Designing an antibody Fv against a Comamonadaceae glutathione peroxidase

Target, glutathione peroxidase (possibly a single domain): MNDTTERPPLPDHLSIDPRSPHHVAAVFAHDIGIRFNDKERMDVEEYCISEGWIKVPAGKTVDRKGKPLLIKLKGKVEAFYA

Starting Fv, numbered sequentially along each chain: VH: QVQLQESGAGLVKPSETLSLTCGVAGGDISDSDWSWIRQPPGKGLEWIGEIQDSGTTYYNPSLKSRVTISVDTSKSQFSLKLSSVTAADTAVYYCARIYTEYSDAAFFDYWGQGTLVTVSS VL: DIQMTQSPSILSASVGDRVTITCRASQSIFNHVAWYQQKPGKAPTLVIYDAWDLQSGVPSRFSGTESGTEFTLTISSLQPDDFATYYCQQTLKVPLTFGQGTKLEIK

Every structure and outcome here reflects a computed view of the interface, not a laboratory measurement.

1. The starting Fv is the first template, and it receives heavy-chain Y102H with light-chain F30R, D50N and W52R. On the target, Y102 touches D17, S20 and P21, F30 touches L69 and I71, D50 pairs with K55, and W52 lies against K72 and K74. The mutant is predicted to perform worse than the template and is dropped. It cannot be placed reliably. Adding positive charge near target lysines may be unfavorable, but no replacement can be singled out.

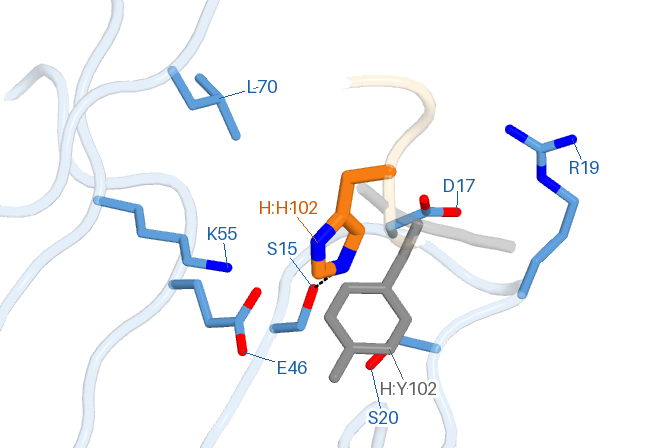
Heavy-chain Y102H, with the old side chain gray, the new one orange, and target residues including D17, R19 and S20 blue. These views use one predicted model apiece and draw its polar contacts as dashes; the text goes by what most predictions agree on, which may be fewer bonds.

2. Light-chain F30L alone replaces the ring resting on target L69 and I71. It is expected to lower affinity, so F30 stays. No dependable pose emerges, but since leucine is also hydrophobic, the ring's size or shape probably matters.

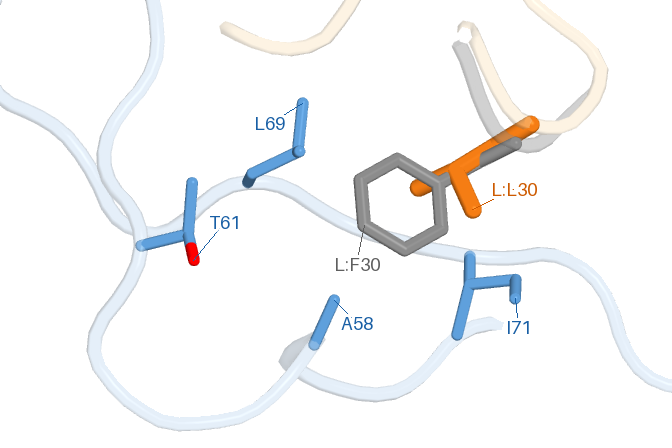
Light-chain F30L with target A58, T61, L69 and I71.

3. Light-chain H32F and A51S change a histidine touching target L69 and an alanine with no stable contact. The pair helps predicted binding and enters the template. F32 still meets L69, S51 makes no lasting contact, and heavy-chain Y102 trades target D17 for packing against R19 and a hydrogen bond to its backbone. Phenylalanine plausibly suits the nonpolar L69 better, though S51 may contribute.

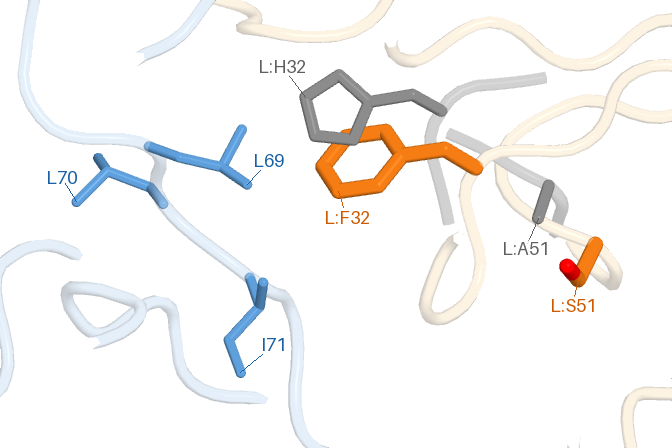
Light-chain H32F and A51S with target L69, L70 and I71.

4. Heavy-chain I98L and Y102D accompany light-chain W52Y and L92D. On the target, I98 grazes R64, Y102 contacts R19 through P21, W52 meets K72 and K74, and L92 touches L69. The modelled mutant binds far more loosely and is discarded. Its placement is uncertain, but putting aspartate against the hydrophobic L69 is one likely cost.

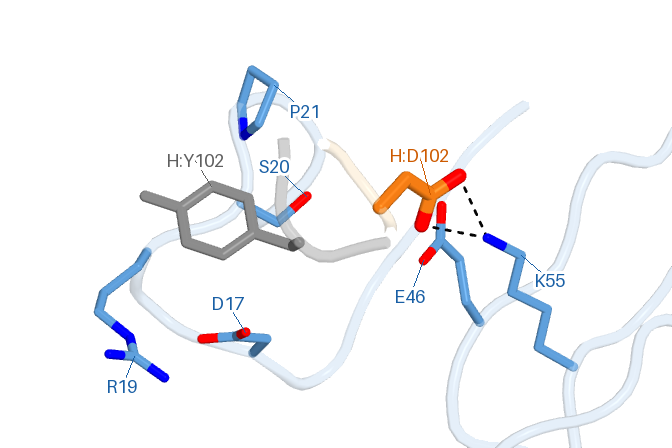
Heavy-chain Y102D with target D17, R19, S20 and P21.

5. Heavy-chain Y102R joins light-chain F30L, F32I and L92F. The tyrosine contacts target R19 through P21, while all three light-chain residues meet target L69. The complex is predicted to form far less readily, and the template stands. There is no trustworthy pose; reshaping the whole cluster around L69 may spoil its fit even though it stays hydrophobic.

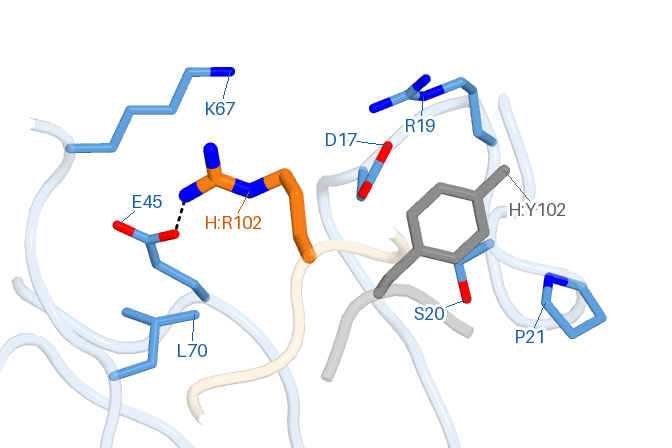
Heavy-chain Y102R with target D17, R19, S20 and P21.

6. Heavy-chain E50D, I98S and Y102V come with light-chain F32W. E50 forms a salt bridge with target R64, which I98 grazes; Y102 contacts target R19 through P21, and F32 meets target L69. In the prediction, the set seems to diminish affinity greatly and is not kept. The new contacts are unresolved. Aspartate may fall short of R64, or tryptophan may crowd L69.

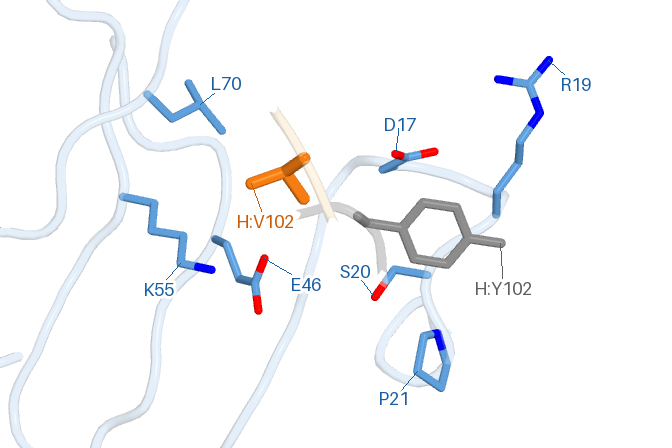
Heavy-chain Y102V with target D17, R19, S20 and P21.

7. Heavy-chain D33Q and A105K replace an aspartate bridging target R64 and K65 and an alanine without steady contact. This form is predicted to perform worse than the template and is set aside. Q33 only brushes those residues, and K105 grazes target L70. Heavy-chain D104 moves from target L69 and L70 to K65 and R64, pairing with the latter. Losing an acid and adding a base probably suits this positive loop poorly.

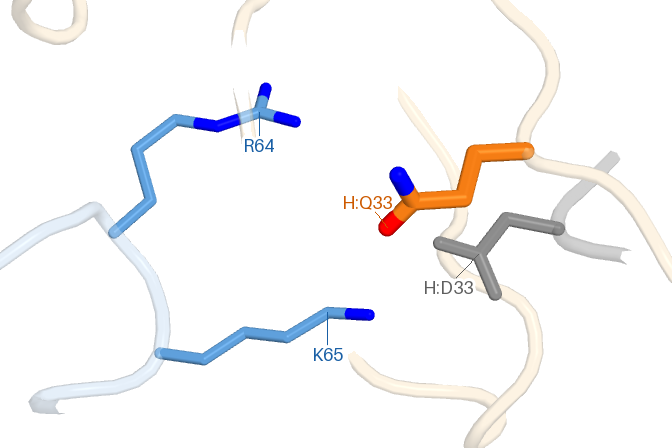
Heavy-chain D33Q with target R64 and K65.

8. Light-chain V33L enlarges a residue with no stable target contact. It is expected to leave affinity about the same, and the template is unchanged. L33 also stays off the target. Heavy-chain Y102 loses its contacts with target R19, which suggests that they contribute little.

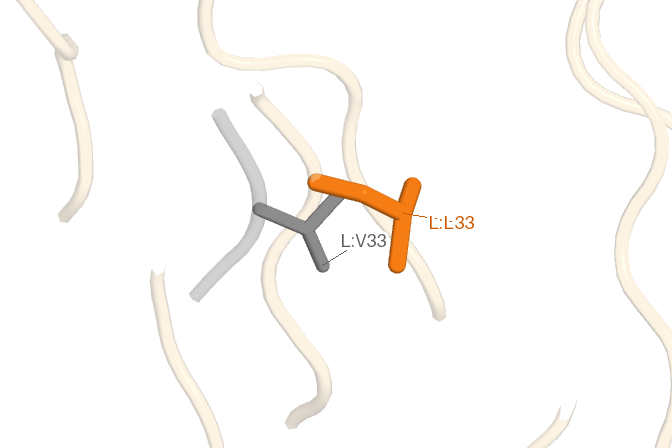
Light-chain V33L, with no target residue close enough to draw.

9. Heavy-chain E50W, A105W and A106E are combined with light-chain W52I. E50 pairs with target R64, A106 rests against it, A105 has no steady partner, and W52 covers target K72 and K74. The combination severely hinders predicted binding and is dropped. No reliable pose is found. Exchanging a salt bridge for bulk beside R64, and removing the ring from the lysines, are both plausible causes.

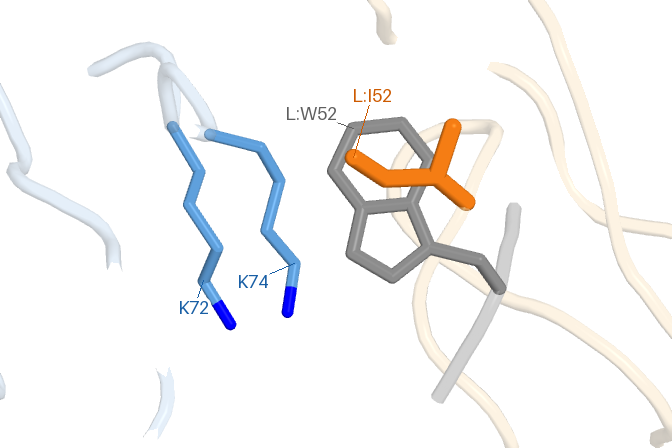
Light-chain W52I with target K72 and K74.

10. Heavy-chain I98L and Y102W alter the residue grazing target R64 and the ring contacting target R19 through P21. The modelled mutant binds about as before, so the template is retained. L98 still grazes R64, while W102 keeps S20 and P21 but loses R19. The tyrosine's hydrogen bond again looks dispensable, and I98L seems unlikely to explain mutant 4 by itself.

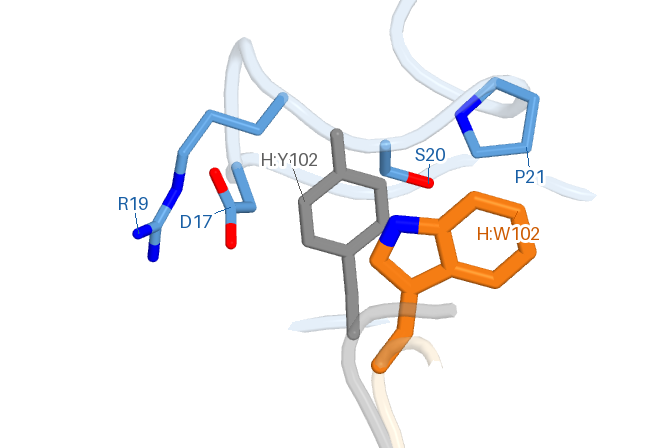
Heavy-chain Y102W with target D17, R19, S20 and P21.

11. Heavy-chain Y99G removes a CDR-H3 ring that has no steady target contact. The complex is predicted to form about as readily, and the template keeps Y99. Glycine makes no lasting contact either, consistent with a side chain that the interface does not need.

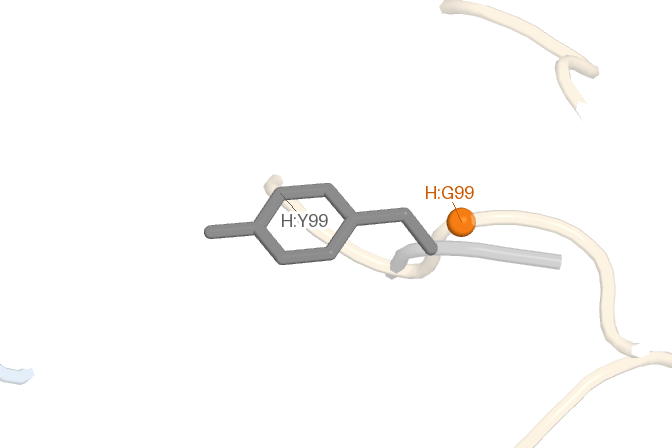
Heavy-chain Y99G, with no target residue close enough to draw.

12. Heavy-chain Y99G and A105G join light-chain V33L and D53S. Only D53 steadily contacts the target, pairing with K72 but also lying near the like-charged E51. The set seems to enhance computed affinity, and all four replacements enter the template. S53 merely brushes K72, but light-chain N31 and D50 now pack against that lysine, and N31 hydrogen-bonds to its backbone. Heavy-chain Y102 leaves target R19 and S20. Since Y99G and V33L are each neutral alone, relief of repulsion by D53S or loop freedom from A105G is the likelier explanation, though neither is isolated.

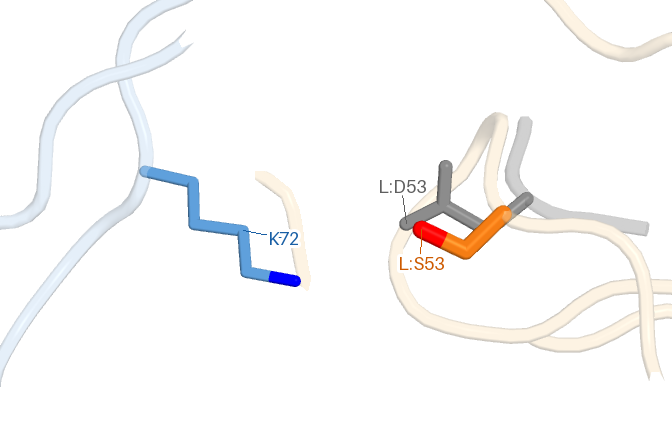
Light-chain D53S with target K72.

13. Heavy-chain Y58Q and S103W replace a tyrosine hydrogen-bonded to the backbone of target R64 and a serine grazing target K55. This form is predicted to perform on a par with the template and is not adopted. Q58 preserves the hydrogen bond, and W103 meets target L70. Heavy-chain D104 leaves target D63 and the L70 backbone to pair with K55, while heavy-chain E50 loses packing against R64. Gains and losses may cancel.

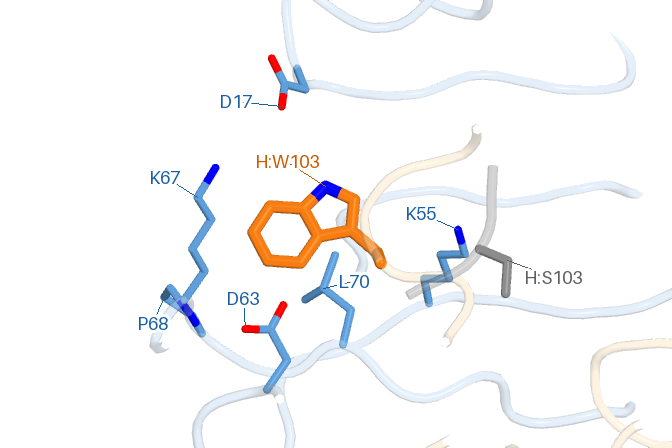
Heavy-chain S103W, the old binder laid onto the new pose, with target K55, D63 and L70.

14. Heavy-chain F107E puts an acid in place of a ring with no stable target contact. It is expected to raise affinity and enters the template. E107 has no steady partner either, so the effect appears indirect. Heavy-chain I98 now packs against target R64, and heavy-chain D104 leaves the like-charged target D63 and pairs with K55. Heavy-chain Y102 loses contacts with target P21 and K55. CDR-H3 may settle differently, or added negative charge may suit this basic surface; a similar D104 shift brings no net gain in mutant 13.

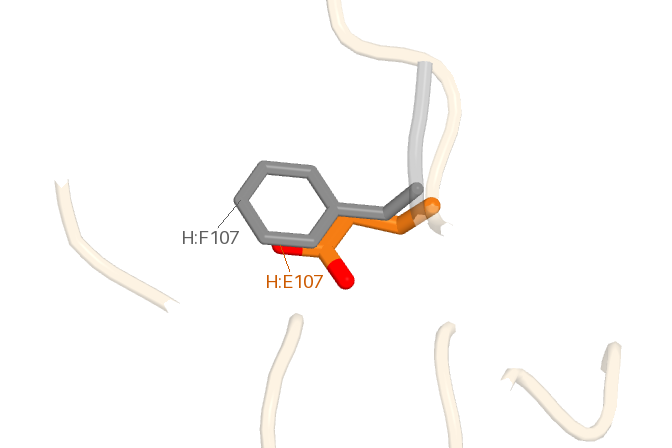
Heavy-chain F107E, with no target residue close enough to draw.

15. Light-chain F32H and S53D restore two starting residues where F32 meets target L69 and S53 brushes target K72. The pair strongly hinders predicted binding and is rejected. H32 keeps L69 and hydrogen-bonds to the target L70 backbone, while D53 regains both its K72 salt bridge and its proximity to target E51. Heavy-chain Y102 and light-chain W52 also pick up target P21 and W53, respectively. Charge repulsion, the cost of burying a polar ring, or both may outweigh these added contacts, in agreement with mutants 3 and 12.

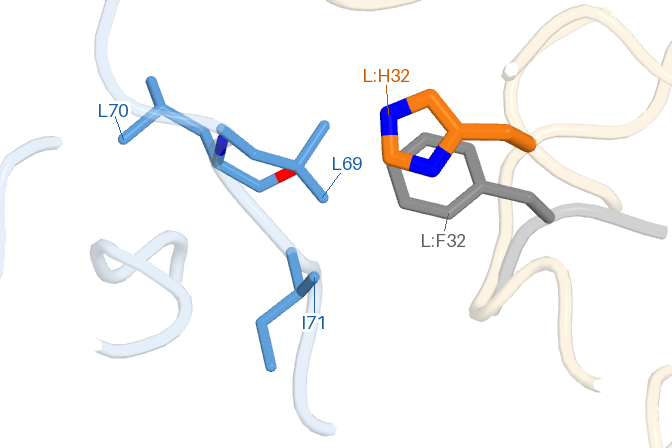
Light-chain F32H with target L69, L70 and I71.

The best design is mutant 14, predicted to bind far better than the starting Fv, with a confidently modelled interface. It carries heavy-chain Y99G, A105G and F107E and light-chain H32F, V33L, A51S and D53S.

Final Fv: VH: QVQLQESGAGLVKPSETLSLTCGVAGGDISDSDWSWIRQPPGKGLEWIGEIQDSGTTYYNPSLKSRVTISVDTSKSQFSLKLSSVTAADTAVYYCARIGTEYSDGAEFDYWGQGTLVTVSS VL: DIQMTQSPSILSASVGDRVTITCRASQSIFNFLAWYQQKPGKAPTLVIYDSWSLQSGVPSRFSGTESGTEFTLTISSLQPDDFATYYCQQTLKVPLTFGQGTKLEIK

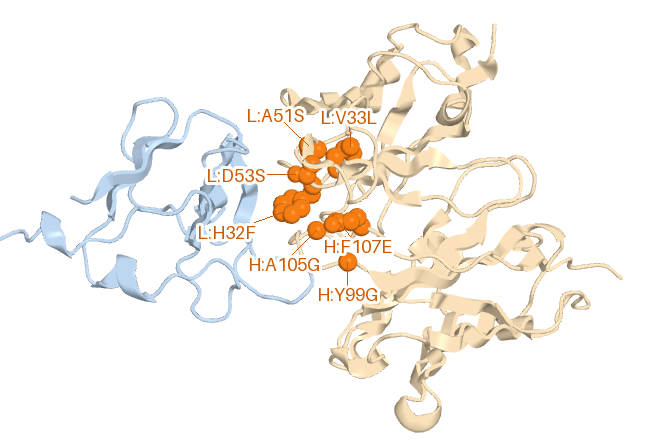
The final complex, with the target pale blue, the binder pale orange, and side chains that differ from the start as orange spheres.

The predictions favor an acidic heavy-chain surface around target R64 and K65. Heavy-chain D33, E50 and D53 supply salt bridges, Q52, I98 and A106 supply packing, and position 58 offers a hydrogen bond to the target backbone. Heavy-chain D104 pairs with target K55, and glutamate is preferred to phenylalanine at heavy-chain 107 despite making no steady contact.

On the light chain, they favor a closely fitted hydrophobic cluster of F30, F32 and L92 around target L69, with F30 also reaching I71. Light-chain W52 lays a broad ring against target K72 and K74, while light-chain N31 and D50 give K72 polar partners. A small neutral residue appears preferable at light-chain 53, where aspartate approaches target E51.

The predictions discourage replacing the ring at light-chain 30 with leucine. Less certainly, because the evidence comes from combined replacements, they also discourage removing the acids around target R64, adding positive charge, and putting polar or differently shaped side chains against target L69. An extra salt bridge or hydrogen bond need not improve predicted binding when its surroundings suit it poorly.